Biochemist: What is the target, and where does the binder sit on it?

Structural biologist: It is a plasmid stabilization system protein from Bacteroidota. The modelled site is mostly a helical stretch rich in charged residues, together with the loop that follows it. A 92-residue minibinder faces it with its second and fourth helices.

Biochemist: Here is the target sequence: MEIILVWSQLAERQLRSIYDYYYVKASPSVAKKLTNRIVRKVSILEENPLIGQKEELLVDYTEDYRYLVEGNYKIVYWIQKQTITIAAIFDCRQNPVEMKNIT

And here is the starting binder: SLEAALAALREIIRNDGLNVTKIVKLFSRVLKKLPSASDIKKAYEGFVAVVKEAAEENGGDEDARDNAEEILKLLKELYEYFYQQAKEREAQ

Backbone model:
């Protein structure tokens, strides 16, 4: 049974924003390395969909929300059958109220 | 077997260097086949040793060092996940 990994529009925009930020603040090389690490961390879900920690702030929702951490970034995803949806990428220091906006 | 898994790891390193995606994918697949926490730990220790050896051989290459660090971090995360699952099964 094939696992389907889908990036939400929000998560794609957040990844692009991370790239753009570090492109300016540091260098193209730093921006590329960081965003590639995020993408590679996400790709482990294809073999290991349940490896992320349960997202306690979202336990009241019907979907199984989980997260991975890469550097300062929290990658929130949810699982339904064979589909994994990357819902959002937040700075770990962000306000928890913003995480509820992804539902 | 662990010997076969380590040979496959060394083959990846010989052909593709410290390729994060390929090495981590191999490790995930190996761990799924190992029923015991002890075997999972041995596989982890073996993979870590081979990756560290390869990193030392390429220590002047910044990209190789960066890849090794990322690989070792992901190996540890996968190890902890599979090891805990195996320990829970063995406790039942």
């Amino acid at each position: 049974m094939e696992i389907i990994l889908v990036w939400s529009q929000l998560a794609e925009r957040q990844l692009r924003s991370i790239y753009d930020y570090y492109y300016v603040k540091a260098s193209p090389s730093v921006a590329k390395k960081l965003t590639n690490r995020i993408v590679r961390k996400v790709s482990i879900l294809e073999e290991n969909p349940l490896i992320g920690q349960k997202e306690e702030l979202l336990v009241d929702y019907t979907e199984d929300y989980r997260y991975l951490v890469e550097g300062n970034y929290k990658i929130v995803y949810w699982i339904q059958k064979q589909t994994i949806t990357i819902a959002a990428i937040f700075d770990c220091r962000q306000n928890p109220v913003e995480m509820k906006n992804i539902t | 077997s662990l010997e076969a898994a380590l040979a496959a790891l060394r083959e990846i390193i010989r052909n593709d260097g410290l390729n994060v995606t390929k090495i981590v994918k191999l490790f995930s697949r190996v761990l799924k086949k190992l029923p015991s926490a002890s075997d999972i730990k041995k596989a982890y220790e073996g993979f870590v040793a081979v990756v560290k050896e390869a990193a030392e051989e390429n220590g002047g290459d910044e990209d190789a060092r960066d890849n090794a660090e990322e690989i070792l971090k992901l190996l540890k995360e996968l190890y902890e996940y599979f090891y805990q699952q195996a320990k829970e099964r063995e406790a039942q």

Structural biologist: Every structure and every change in binding we discuss is a prediction, plausible perhaps, but not a measurement. Each trial alters the current lead, the best design so far, and is compared with it.

Biochemist: We begin in binder helix 2. What does V20→Y do?

Structural biologist: Computed binding goes down sharply. V20 rests against the target's R40, and with tyrosine the binder has no reliable predicted placement. The ring may be too bulky for a spot that suits valine.

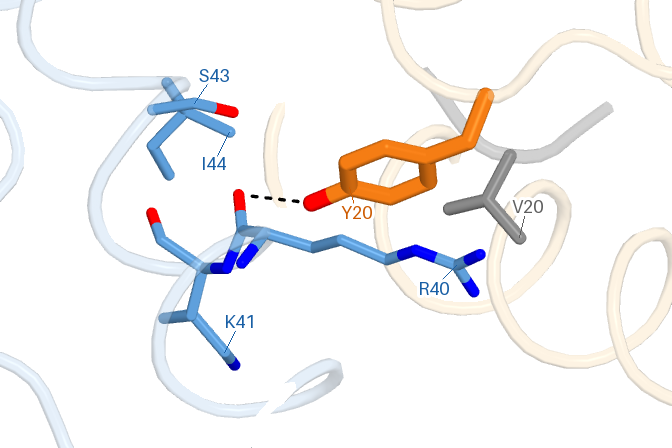
V20→Y near target R40, K41, S43 and I44, with the old side chain gray, the new one orange and target residues blue. These views use one predicted model apiece and draw its polar contacts as dashes; a bond that most other predictions lack is treated as absent in the text.

Biochemist: And E77→Q, in helix 4?

Structural biologist: Computed binding goes down a long way. E77 forms a salt bridge with target K41, and the variant's pose is uncertain. Glutamine is similar in size but neutral, which points to the charge as what matters.

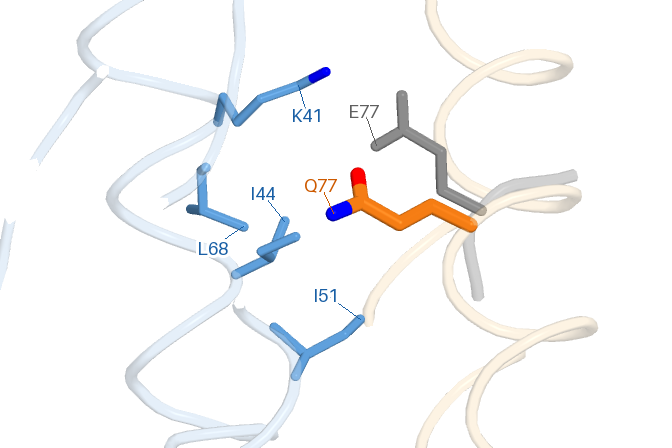
E77→Q with target K41, I44, I51 and L68.

Biochemist: What about its neighbour, L78→I?

Structural biologist: Computed binding goes up, and this becomes the current lead. Leucine packs against target I51, whereas isoleucine only grazes target N48 and I51. Elsewhere, binder S28 gains packing against target E47. The differently branched side chain may let the helices settle better, though its own contacts don't explain the gain.

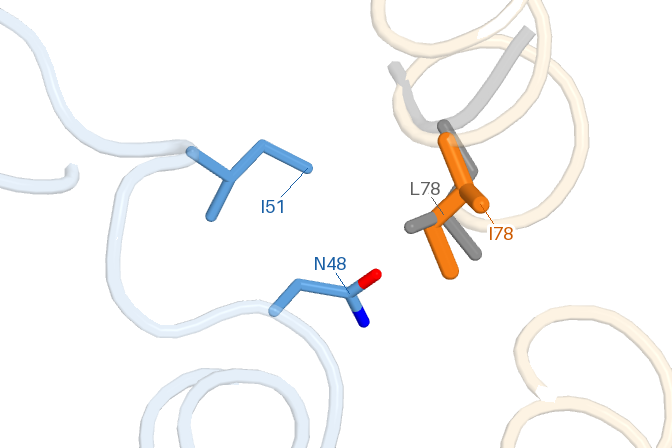
L78→I with target N48 and I51.

Biochemist: How does R29→H fare in helix 2?

Structural biologist: It sends computed binding far down. R29 lies against target E47 and forms a salt bridge with it, while the histidine variant has no dependable pose. Histidine is shorter and mostly neutral, so it is probably a poor partner for that glutamate.

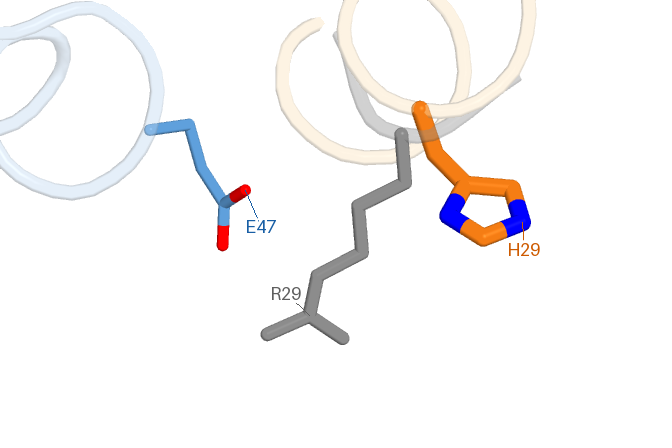
R29→H with target E47.

Biochemist: What happens with V20→W?

Structural biologist: Computed binding goes down steeply. Valine's contact with target R40 gives way to an uncertain arrangement of the whole complex. As with tyrosine, crowding is a possible cause.

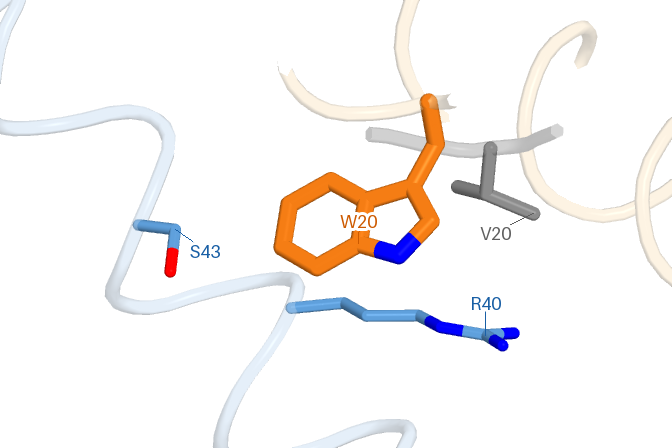
V20→W with target R40 and S43.

Biochemist: And one residue along, T21→V?

Structural biologist: Computed binding goes up, so V21 joins I78 in the current lead. Threonine only brushes target R40 and S43, but valine packs against R40. Exchanging a hydroxyl for a methyl keeps the shape and probably offers a better surface to the hydrocarbon part of that arginine.

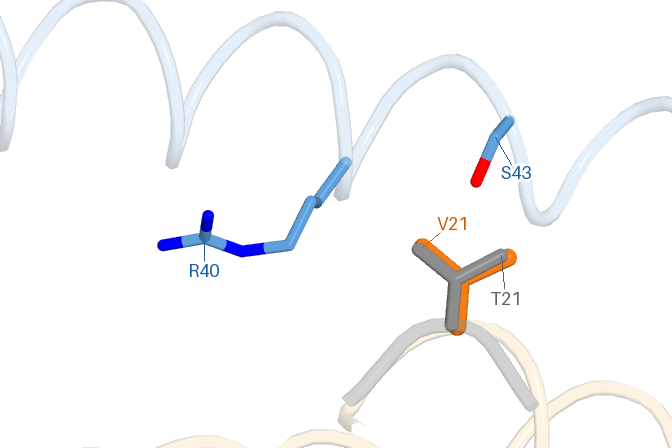
T21→V with target R40 and S43.

Biochemist: What does V20→Q give?

Structural biologist: Computed binding goes down heavily. Where valine leans on target R40, glutamine leaves no trustworthy pose. It has no ring, so the shared problem may be that all three replacements are larger and carry polar groups.

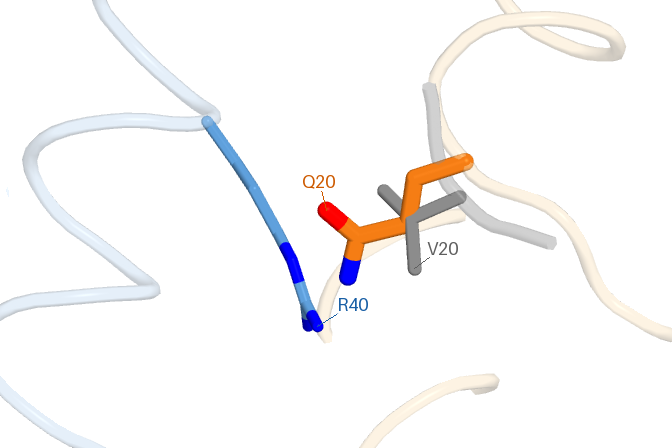
V20→Q with target R40.

Biochemist: Back in helix 4, how about I78→K?

Structural biologist: That takes computed binding far down. In the current lead I78 packs against target I51, and the lysine variant cannot be placed with confidence. A charge is presumably unwelcome beside that hydrophobic side chain.

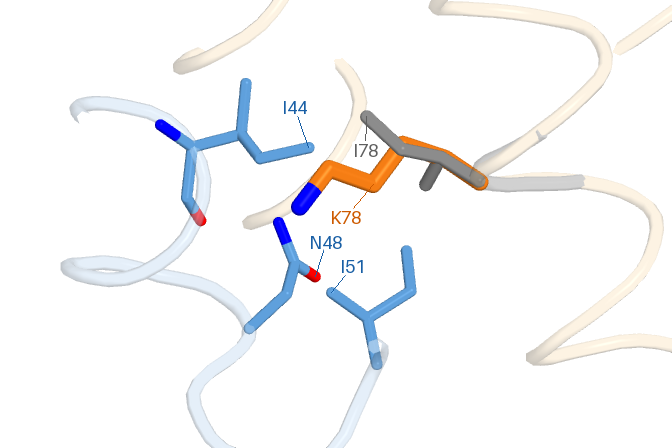
I78→K laid onto the earlier design's pose, with target I44, N48 and I51.

Biochemist: And D63→Q, earlier in that helix?

Structural biologist: Computed binding goes down markedly. D63 forms a salt bridge with target K33 in the starting design but hardly reaches it in the current lead, and glutamine makes no consistent target contact. Losing a negative charge near K33 may matter, but the contacts don't account for so large a drop.

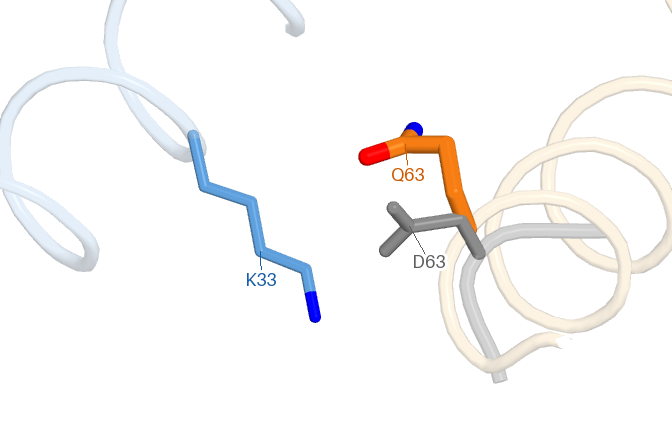
D63→Q with target K33.

Biochemist: What about Y81→I, toward the helix's other end?

Structural biologist: Computed binding goes down by a wide margin. Y81 covers L50 and I51 in the target's loop, and with isoleucine the docking is unresolved. A smaller hydrophobic side chain probably cannot span both as the ring does.

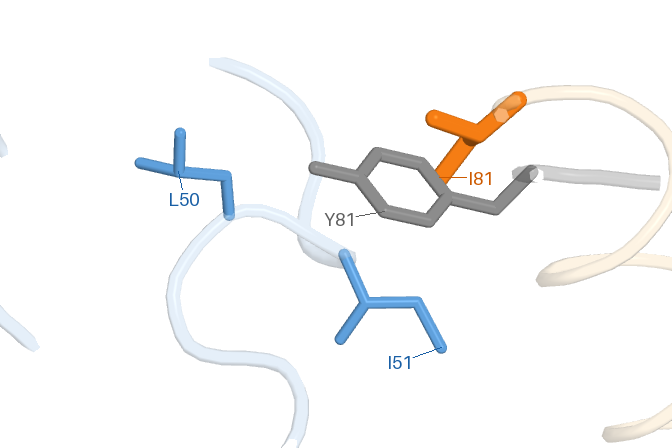
Y81→I with target L50 and I51.

Biochemist: How does I78→P turn out?

Structural biologist: Computed binding goes down greatly. Packing against target I51 dwindles to a light touch, and the interface shifts. Binder V24 gains packing with target I44, as do binder Y81 and F82 with target N48. However, binder S28 loses its hydrogen bond to N48, and binder K32 its packing against target E47. Proline may distort helix 4, at a cost the new contacts don't repay.

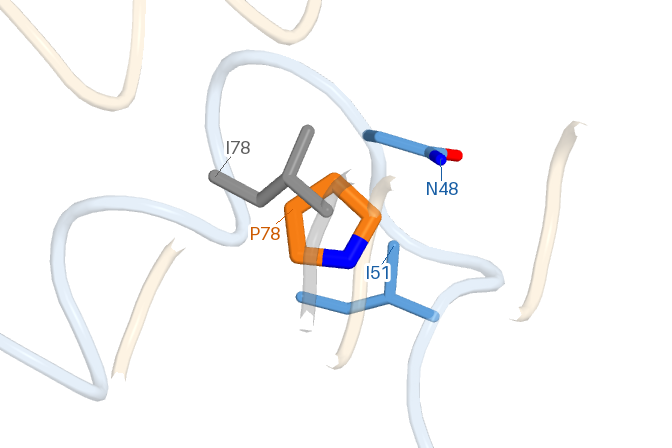
I78→P with target N48 and I51.

Biochemist: What does V20→Y do now that the current lead has V21 and I78?

Structural biologist: Once more, computed binding goes down sharply. V20 still sits against target R40, and tyrosine again yields no credible pose. Those two substitutions apparently make no room for it.

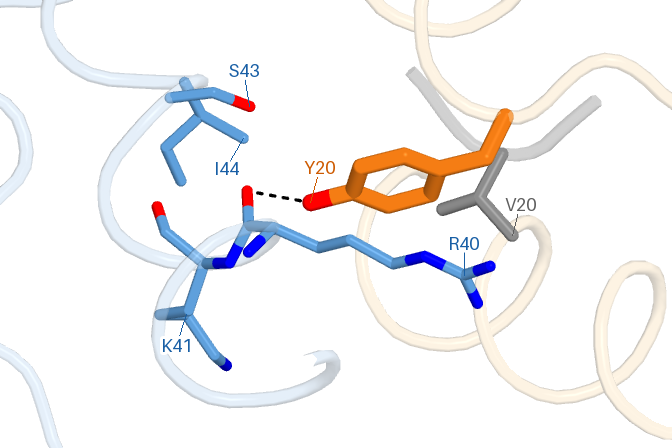
V20→Y with target R40, K41, S43 and I44.

Biochemist: And E77→Q on this same background?

Structural biologist: Computed binding again goes far down. This time the new contact is visible: the salt bridge to target K41 becomes a hydrogen bond. Glutamine still reaches the lysine, which strengthens the inference that the charge is needed.

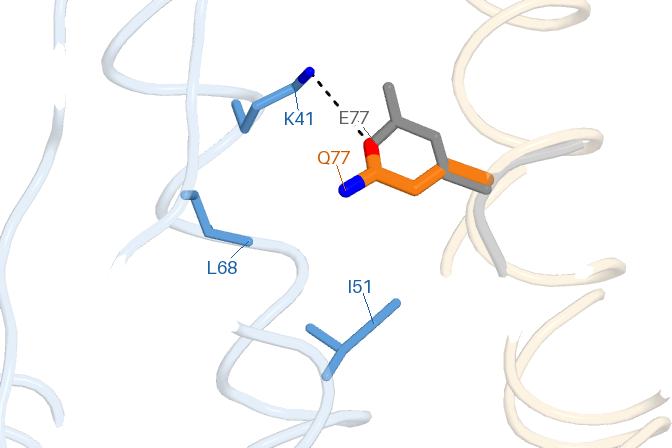
E77→Q with target K41, I51 and L68.

Biochemist: In helix 2, what comes of K25→M?

Structural biologist: Computed binding goes down a great deal. K25 forms a salt bridge with target E46 and lies along target E47, while the variant's position is uncertain. Methionine keeps a long, flexible chain, so the missing positive charge is the likely cause.

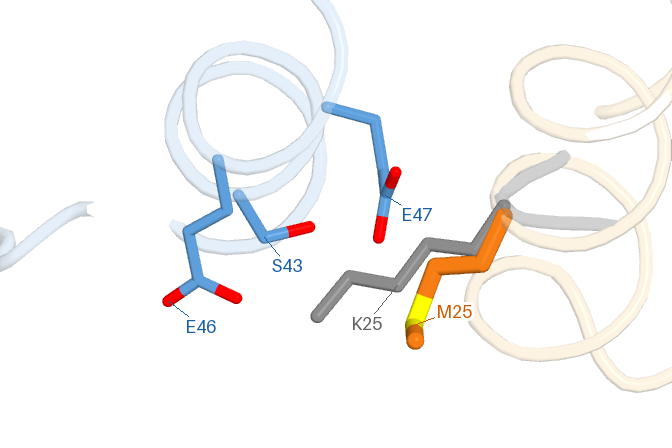
K25→M laid onto the earlier design's pose, with target S43, E46 and E47.

Biochemist: And a turn further on, R29→K?

Structural biologist: Computed binding holds about level, and the current lead keeps R29. Lysine retains the packing against target E47 but not the salt bridge. Taken with histidine, this suggests that a long, positive side chain is enough, even without close pairing.

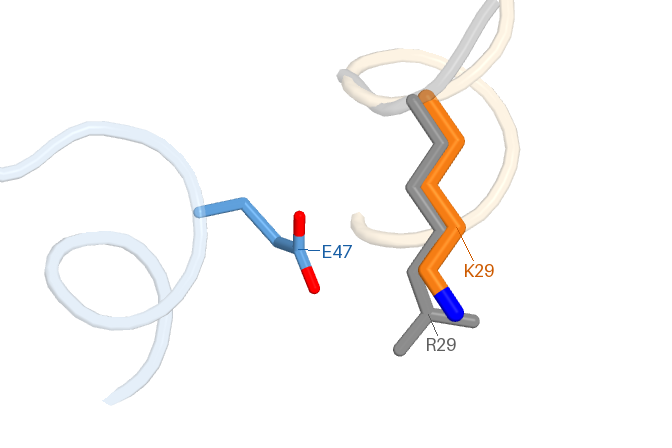
R29→K with target E47.

Biochemist: What is the effect of D66→H in helix 4?

Structural biologist: Computed binding goes down steeply. D66 forms a salt bridge with target K33, and no convincing pose emerges with histidine. This basic end of the site probably favors an acid opposite it.

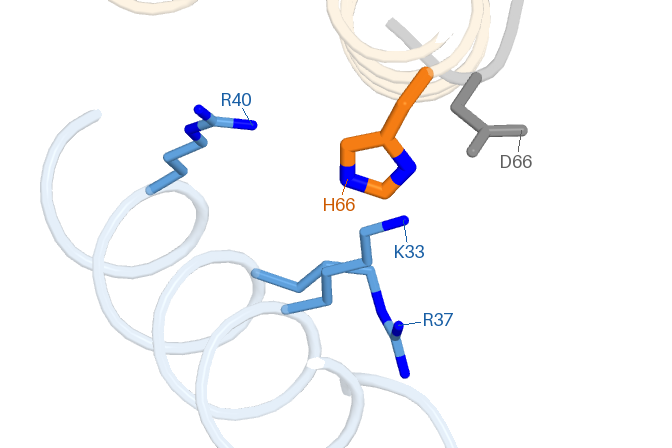
D66→H with target K33, R37 and R40.

Biochemist: How about V24→Q in helix 2?

Structural biologist: Computed binding goes up, and Q24 is carried into the current lead. Valine scarcely reaches target I44, whereas glutamine packs against it and hydrogen bonds to target S43. The longer side chain seems to close a gap, with its amide meeting a polar partner.

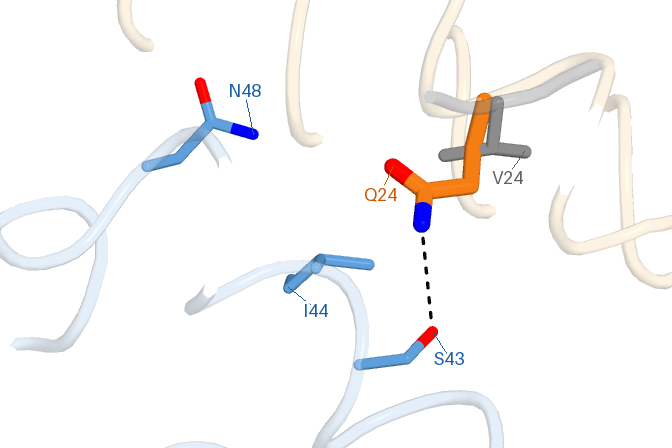
V24→Q with target S43, I44 and N48.

Biochemist: And K32→G, further along that helix?

Structural biologist: Computed binding goes down a long way. K32 holds target E47 through packing, a salt bridge and a hydrogen bond to its backbone. Glycine keeps no lasting contact with the target. That loss is the likely reason, and glycine may also loosen the helix.

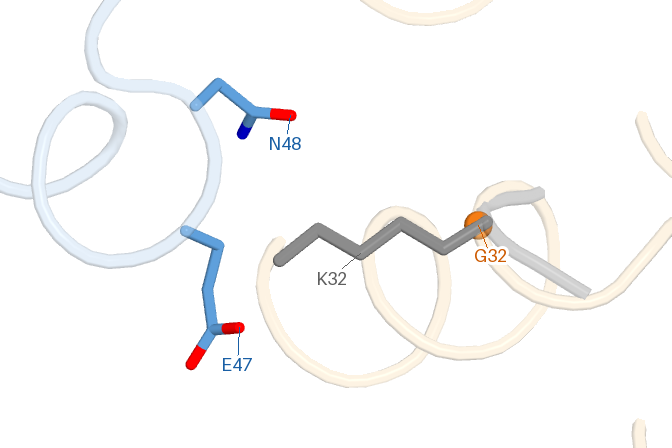
K32→G with target E47 and N48.

Biochemist: What does E70→A do in helix 4?

Structural biologist: It drives computed binding far down. E70 rests against target R37 and forms salt bridges with both R37 and R40, while the alanine variant has no reliable placement. Alanine presumably lacks both the reach and the charge these arginines call for.

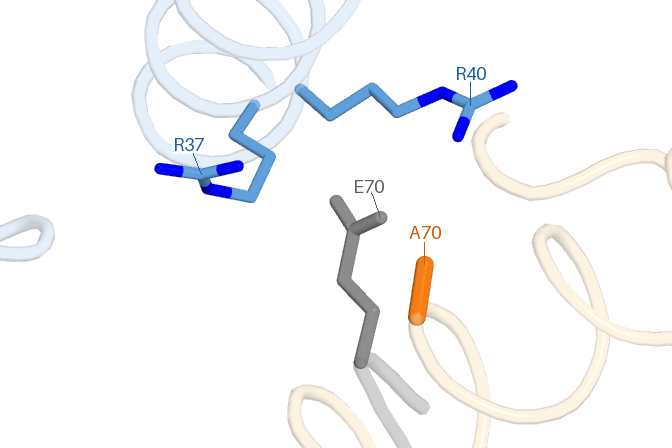
E70→A with target R37 and R40.

Biochemist: Which design comes out best overall?

Structural biologist: The one carrying T21→V, V24→Q and L78→I. Its computed binding is far above that of the start, and its interface is predicted with confidence. Its sequence is: SLEAALAALREIIRNDGLNVVKIQKLFSRVLKKLPSASDIKKAYEGFVAVVKEAAEENGGDEDARDNAEEILKLLKEIYEYFYQQAKEREAQ

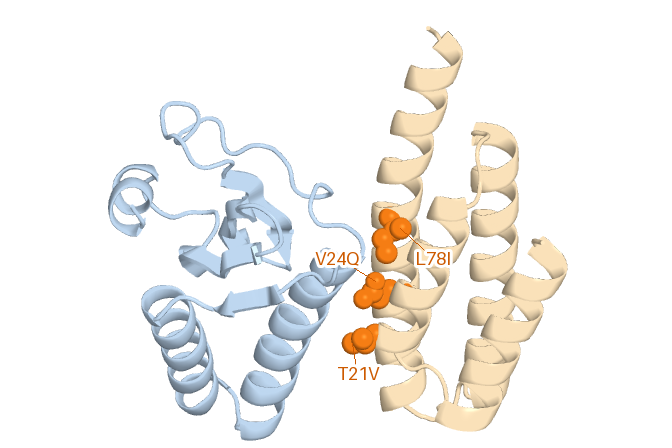
The final complex, with the target pale blue, the binder pale orange and the side chains from T21→V, V24→Q and L78→I as orange spheres.

Biochemist: So what does this target want from a binder?

Structural biologist: The predictions favor matching its two charged patches. On helix 4, acidic D66, E70 and E77 face the target's basic K33, R37, R40 and K41, and aspartate is also preferred to glutamine at nearby position 63. On helix 2, long, positive side chains at 25, 29 and 32 face the target's E46 and E47, with either arginine or lysine serving at 29.

They also favor a close fit around those charges. That means compact valines at binder positions 20 and 21 against target R40, glutamine at 24 reaching target S43 and I44, and tyrosine at 81 over target L50 and I51. Isoleucine is the best residue tried at binder position 78, although it is not a main contact in the final model. Binder S28 hydrogen bonds to target N48, and binder L74 packs against target K41 and I44, but no trial tests either.

The changes to avoid in the binder, going by the predictions, are removing those charges, enlarging position 20, putting lysine or proline at 78, and trading the ring at 81 for a smaller branched side chain.